# Designing a minibinder against a peptidase M15C domain

A loop phenylalanine, with a tryptophan close by, was the most distinctive residue at this site on the target, a peptidase M15C domain-containing protein. A 66-residue minibinder gathered side chains from a strand, a loop and its helices around that ring.

Target sequence: MDYFNVIENKKTETWDSVTNSRIALLHPRIRQHTLDFINDAESKLNLKLRVSDGYRSIEEQNKLYDKGRKNSDPIVTKVKGGYSFHNYGLAIDVVEILDKKAIYFDNKHPKIKEIVEIAKSYGFLWGGDWVTFKDYPHFEFRYGFTATQLLKKYNAGDIDDEGYVNIN

Starting binder: MKDYIIKLTEEEVEQLTDYAAKKVIEEVAEENGLSASDLTGVVITAEEYSELFGEADADFYYVIRN

The predicted pose of the binder on its target:
């Protein structure tokens, strides 16, 4: 007699094509965690979510940083690429979609505690827990690294077969 | 014109996302009787700070200008 595990049908997408496109560009290690978080939160809490930001390449950010500092008035709102977990595909910003409008989270959002609990159950850290500067829409995986450590790996070419920084 | 300058550690630069930077600008505006829409903020390195203001004693700075 064969031993069977119950096979659960994991969703491979969300309702939102914008979210799906942004998830596809995340670090491979967090794509399914992000799908699971979004879909579970929507189902349990009866709301709609969107990943409003995900991956932002180091190379593009450095080009914008260099361009603004070398070719125009010196100070833009940018820092060199590599100091954000978004630069490694390890962070997402999430908003609620209500009546076709994006509703940004703050600490007073009626469902924020439950949303955060669900995100943490899938392994996310929350920007609302930060001490100095809070970012309530922000969720990330760090895998024990600082952004500086990841930048060092990136500059050393420590990149997996798909082009993402190795976190192993 | 007045600059509002916040020293940043490397970890704090990670935390100073677009969302957080907007909140800091809003707080500075409120504390000083200004409109947030009249302020801009930039993160600069210690090297850039030294060129503009004098010797740096932090790795990064958030500089808010009217």
């Amino acid at each position: 007699m064969d031993y069977f595990n119950v096979i659960e049908n994991k969703k491979t997408e969300t309702w939102d094509s914008v979210t799906n496109s942004r998830i596809a560009l995340l670090h491979p290690r967090i794509r399914q965690h992000t799908l699971d978080f979004i879909n579970d939160a929507e189902s349990k809490l009866n709301l709609k979510l969107r990943v409003s930001d995900g991956y932002r390449s180091i190379e593009e950010q450095n080009k914008l940083y260099d361009k603004g500092r070398k070719n125009s008035d010196p100070i833009v709102t940018k820092v060199k690429g590599g100091y954000s977990f978004h630069n490694y595909g390890l962070a997402i910003d999430v908003v609620e979609i209500l009546d076709k409008k994006a509703i940004y989270f703050d600490n007073k959002h009626p469902k924020i505690k439950e949303i955060v609990e669900i995100a943490k159950s899938y392994g996310f850290l929350w920007g609302g827990d930060w001490v100095t500067f809070k970012d309530y829409p922000h969720f990330e995986f760090r895998y024990g690294f600082t952004a500086t450590q990841l930048l060092k790996k990136y500059n050393a070419g420590d990149i997996d077969d798909e082009g993402y920084v190795n976190i192993n | 014109m007045k600059d509002y300058i916040i020293k940043l550690t490397e970890e704090e630069v990670e935390q100073l996302t677009d969302y957080a930077a907007k909140k800091v600008i809003e707080e500075v505006a409120e504390e000083n009787g200004l409109s947030a829409s009249d302020l801009t903020g930039v993160v600069i390195t210690a090297e850039e700070y030294s060129e503009l203001f004098g010797e740096a004693d932090a790795d990064f700075y958030y500089v808010i200008r009217n």

All structures and binding effects here were computed, and none was measured. The phenylalanine was target F133. Each round made one or more replacements in the current lead, the best binder up to that point.

## Around the F133 loop

Round 1 replaced L with I at position 16. The takeaway was that predicted binding deteriorated. Binder L16 had rested against target F133, and the variant could not be placed reliably. Isoleucine branches closer to the backbone and may have fitted this binder loop less well. L16 stayed.

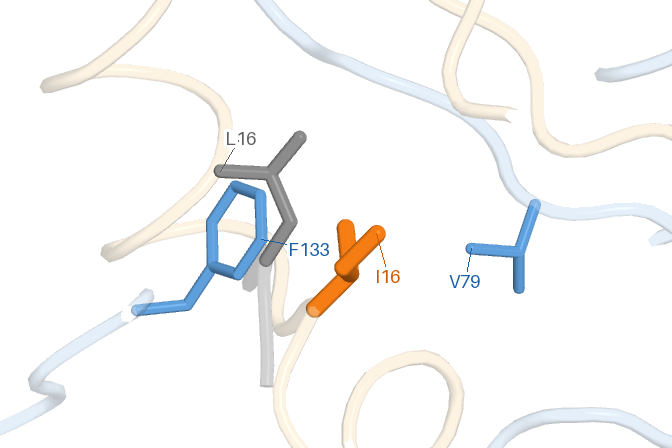
L to I at position 16, with the old side chain gray, the new one orange and target V79 and F133 blue. Each close-up shows one of several predicted models, with close polar atoms joined by dashes; the discussion ignores those that don't recur across predictions.

Round 2 combined Q to Y at position 15 with E to W at position 48. The variant showed poorer predicted binding and was dropped. Binder Q15 had lain against target W130 and F133 and hydrogen-bonded to the backbone of T132 and F133, while binder E48 had hydrogen-bonded to target Y65. No dependable pose emerged, and neither aromatic replacement could be blamed alone.

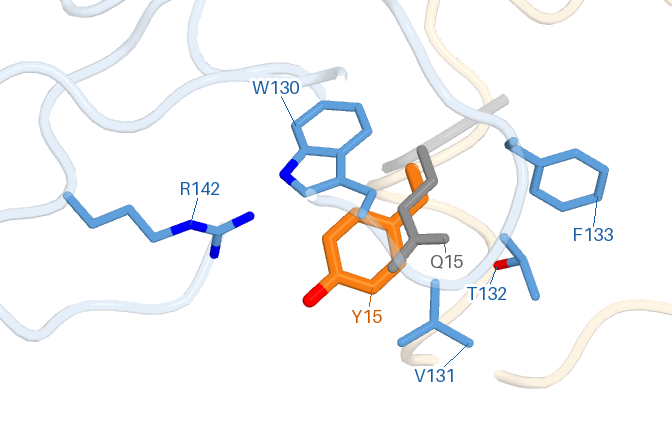
Q to Y at position 15, beside target W130, T132 and F133.

## Helix 1 and the R142 to T148 surface

Round 3 tried E to M at position 14. With the current lead as the baseline, it raised predicted affinity greatly and was carried forward. Binder E14 had formed a salt bridge with target R142 and a hydrogen bond to the A147 backbone. M14 instead nestled against target F85, R142, T146 and A147, while binder E11 took over the salt bridge and binder E10 reached target T146. A flexible, nonpolar side chain apparently suited this patch, outweighing contacts lost at binder Y19 and V42.

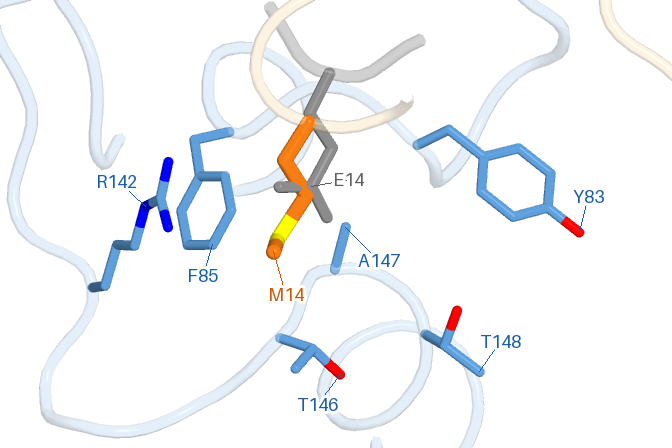
E to M at position 14, among target F85, R142, T146 and A147.

Round 4 changed E to H at position 10, which was predicted to make a far looser binder. Binder E10 had hydrogen-bonded to target T146 and T148. Histidine perhaps could not match the carboxylate as an acceptor, though there was no trustworthy pose to check. E10 remained.

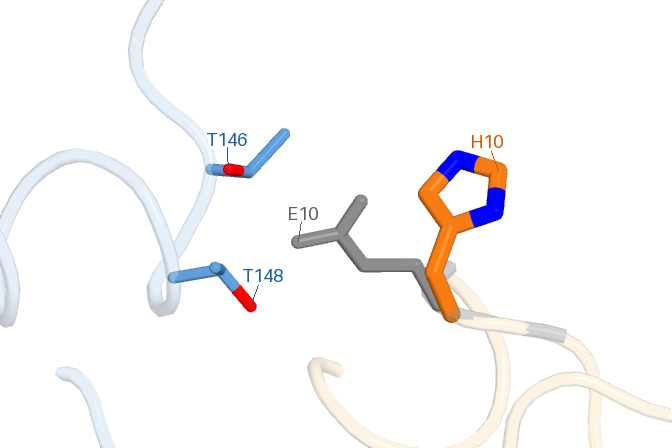
E to H at position 10, overlaid on the earlier pose beside target T146 and T148.

## Helix 2 and its neighbours

Round 5 paired Y to R at position 19 with V to E at position 42. The pair seemed to help modelled binding, and both were kept. Binder Y19 had leaned on target D135, whereas R19 formed salt bridges with D93 and D135 and touched P137, a plausible match of positive charge to an acidic patch. Binder position 42 traded contact with target Y65 and R69 for a faint brush with K78 and K80. This round could not divide the credit.

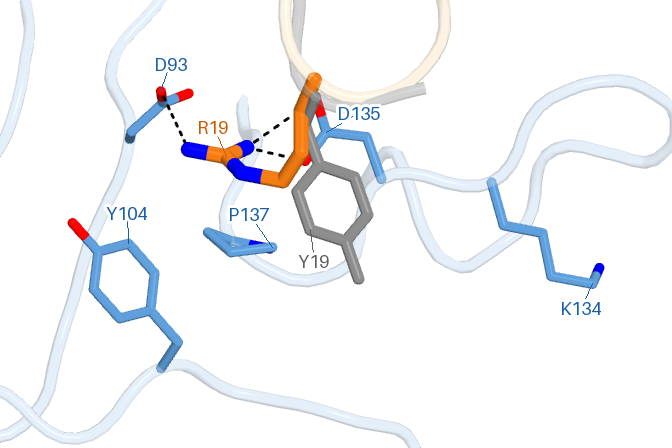
Y to R at position 19, near target D93, D135 and P137.

Round 6 evaluated K to R at position 22, which neither helped nor hurt predicted binding. Binder K22 had no persistent target partner at this stage. R22 reached target P74, while binder M14 lost touch with target A147. The charge was unchanged, and the current lead kept its lysine.

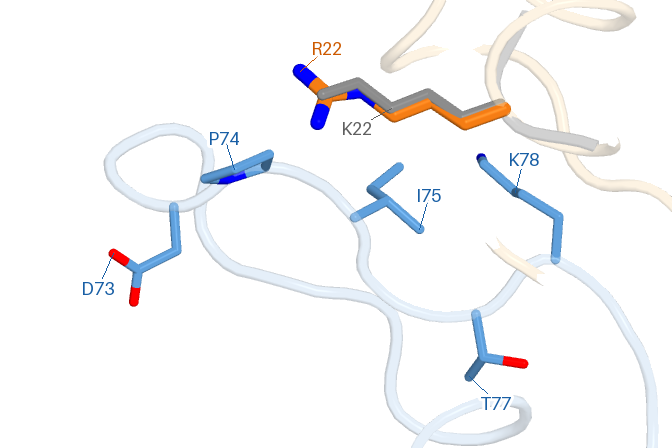
K to R at position 22, near target D73, P74 and I75.

Round 7 introduced V to L at position 13 and E to K at position 26. The takeaway was improved predicted binding, and this became the current lead. Binder L13 met target Y83, as valine had, while binder K26 reached target I75, where glutamate had made no lasting contact. Binder I25 and T40 also settled against target I75 and V76 respectively, and binder G41 gained a backbone hydrogen bond with V76. Closer engagement of this target loop may have outweighed losses elsewhere, but neither replacement was tested alone.

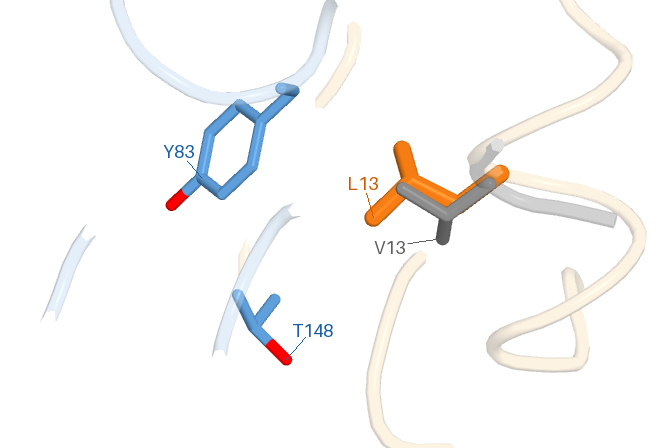
V to L at position 13, beside target Y83 and T148.

## Strand 1 and the F133 ring

Round 8 combined L to Y at position 8 with Q to L at position 15. The variant showed much poorer predicted binding and was discarded. Both original residues had touched target F133, and the new complex had no reliable pose. Leucine cannot make glutamine's side-chain hydrogen bonds, and tyrosine may have crowded the ring, so either could have contributed.

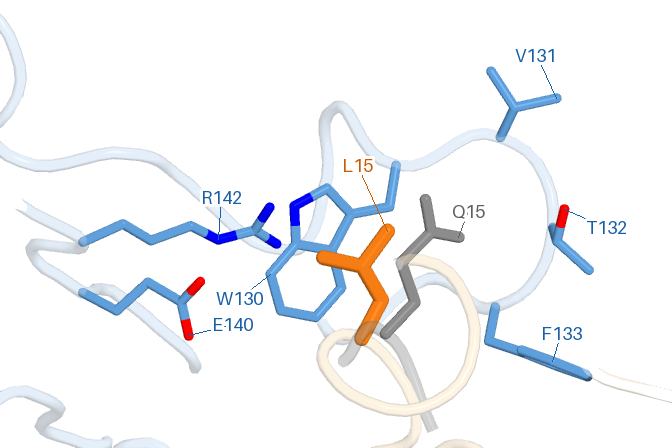
Q to L at position 15, overlaid on the earlier pose near target W130, T132 and F133.

Round 9 tried L to S at position 8. Against the current lead, it sharply lowered predicted affinity. The binder's placement was again uncertain. Small, polar serine probably could not supply the hydrophobic cover that binder L8 had given target F133, and leucine stayed.

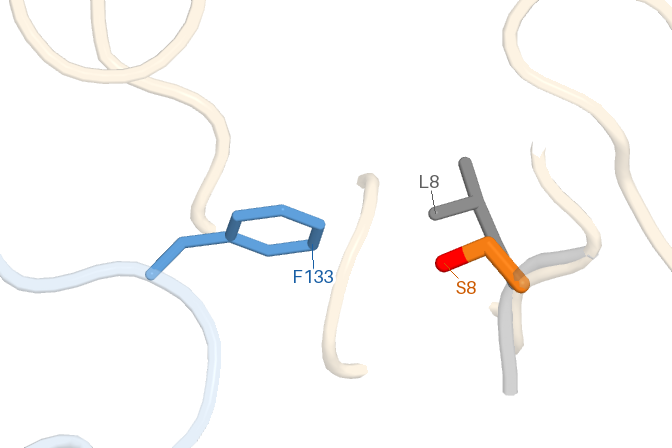
L to S at position 8, overlaid on the earlier pose beside target F133.

## Strand 2 along the K78 loop

Round 10 made V to H at position 43 and E to D at position 48. Together they were predicted to give a looser binder, and neither was kept. Binder V43 had touched target V79 and shared a backbone hydrogen bond with K78. H43 contacted target V79, K80 and Y83 but lacked that bond. Binder D48, perhaps too short, lost the salt bridge that E48 had made with target K80. The binder also shifted, breaking salt bridges from its D18 and K22 to target R56 and D73.

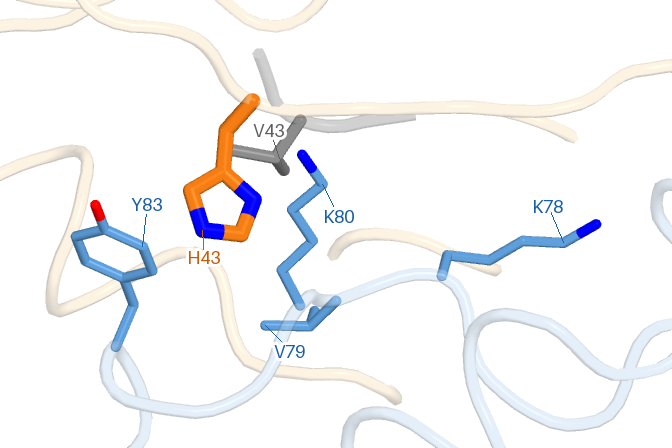
V to H at position 43, near target K78, V79, K80 and Y83.

Round 11 changed E back to V at position 42, which seemed to hurt modelled binding. By now binder E42 hydrogen-bonded to target Y65 and lay against Y65 and K78, whereas valine kept only the K78 contact. Glutamate's reach and polar tip probably mattered in this setting, and it stayed.

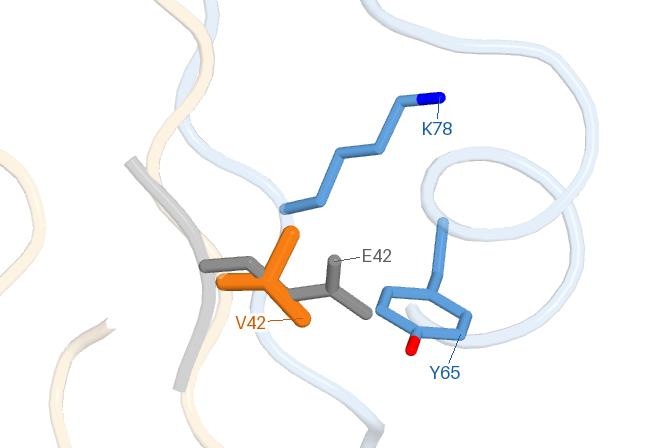
E to V at position 42, beside target Y65 and K78.

## Helix 1 between Y83, R142 and F133

Round 12 evaluated M back to E at position 14, which badly hurt predicted binding. Binder E14 still touched target F85, T146 and A147, and regained its bonds to R142 and the A147 backbone. However, binder E11 lost its salt bridge with R142, and binder T17 and F60 lost contact with target H138 and T148. The glutamates may have competed for the same arginine, so a new salt bridge need not have been a net gain. M14 was retained.

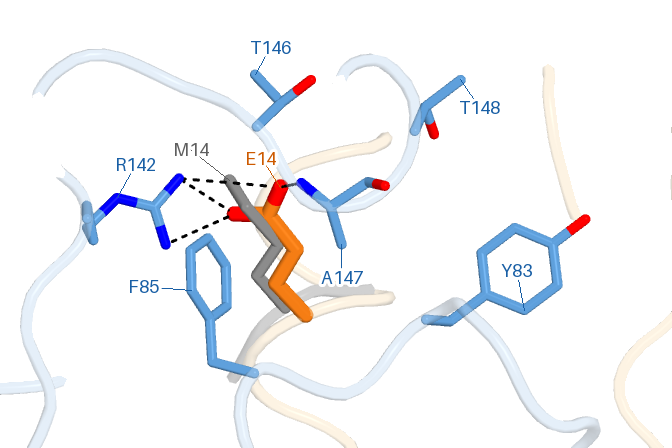
M to E at position 14, among target F85, R142, T146 and A147.

Round 13 paired E to L at position 12 with L to I at position 13. The takeaway was weaker predicted binding, and the pair was set aside. Binder L12 still met target T132 and F133, and binder I13 still met target Y83. Yet target T132 lost its hydrogen bonds from binder positions 12 and 15, and packing against target T148 thinned. These losses offered a likely explanation without singling out either replacement.

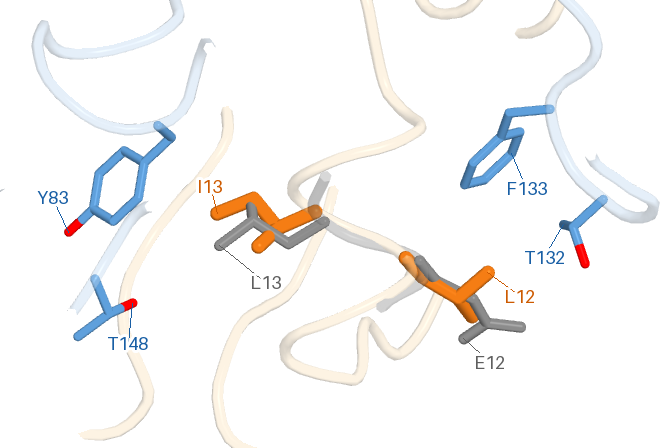
E to L at position 12 and L to I at position 13, near target Y83, T132 and F133.

Round 14 combined M to E at position 14 with E to V at position 42. The variant showed far poorer predicted binding and was not kept. Binder E14 again took the place of E11 at target R142, and binder V42 lacked the hydrogen bond to target Y65, echoing the separate reversions.

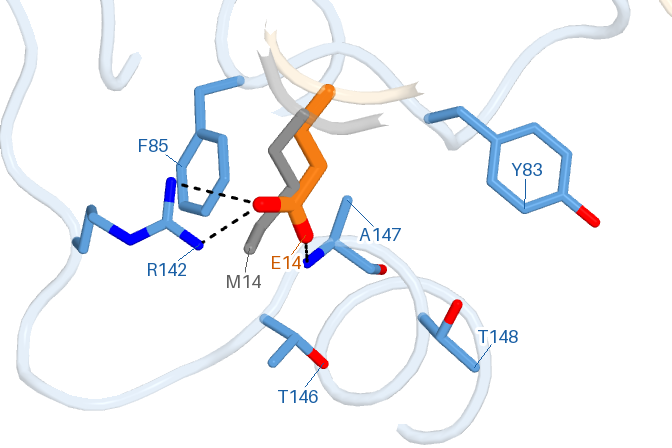
M to E at position 14, with target Y83, F85, R142 and A147.

Round 15 introduced L to Y at position 13 and Q to F at position 15. Relative to the current lead, they lowered predicted affinity steeply and were dropped. Binder L13 had rested on target Y83, and binder Q15 had bonded to the target's F133 loop. The larger rings may not have fitted, but without a credible pose the cause stayed unresolved.

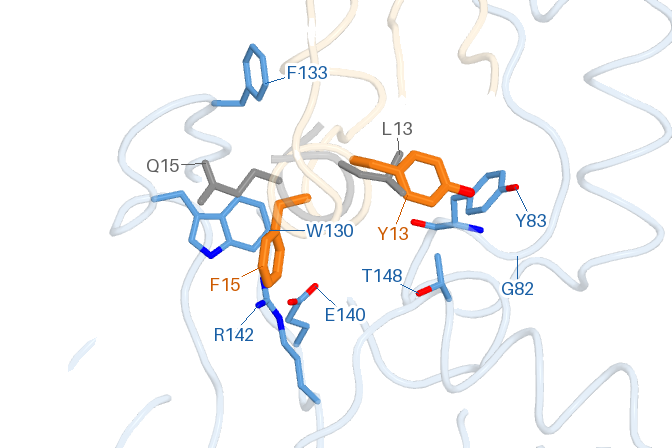
Q to F at position 15 and L to Y at position 13, overlaid on the earlier pose near target Y83, W130 and F133.

Round 16 changed Q to A at position 15, which was predicted to make a much looser binder. Alanine still touched target W130 and F133 but lost the hydrogen bonds to the T132 and F133 backbone. Farther off, binder V43 left target K78 and V79 for Y83. This single replacement suggested that glutamine's amide helped hold the binder in register, and Q15 stayed.

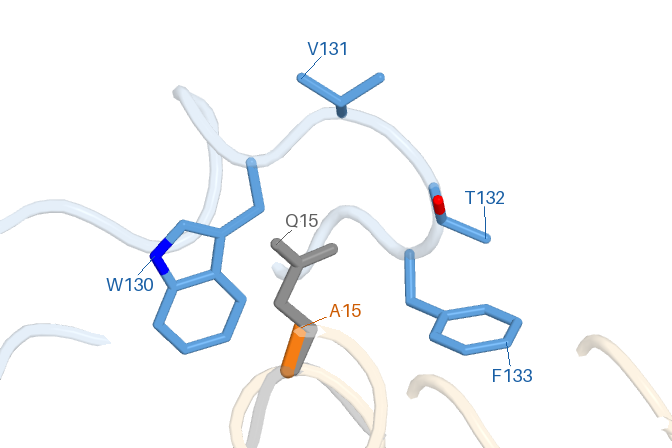
Q to A at position 15, beside target W130, T132 and F133.

## The whole interface

The best design was the lead from round 7, predicted to bind far better than the start. It carried V to L at position 13, E to M at position 14, Y to R at position 19, E to K at position 26 and V to E at position 42.

Final binder: MKDYIIKLTEEELMQLTDRAAKKVIKEVAEENGLSASDLTGEVITAEEYSELFGEADADFYYVIRN

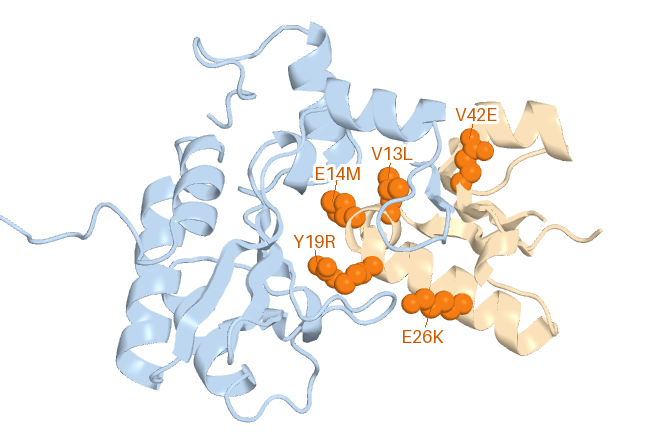
The final complex, with the target pale blue, the binder pale orange and side chains that differ from the start as orange spheres.

The predictions favored leucines at binder positions 8 and 16 against target F133, with glutamine at 15 bonding to that loop's backbone. They favored methionine at 14, leaving target R142 to binder E11, and glutamates at 10 and 42 for hydrogen bonds to target T146, T148 and Y65. Support for binder R19 at the acidic patch, L13 on target Y83 and K26 on target I75 came only from paired replacements, as did support for keeping binder E12, V43 and E48.

The predictions disfavored glutamate at binder position 14, histidine at 10, serine at 8, isoleucine at 16 and valine at 42, along with every variant that gave up Q15. Overall, they favored a binder that covered the target's aromatic rings with well-fitted nonpolar side chains while preserving hydrogen bonds to the backbone of its loops.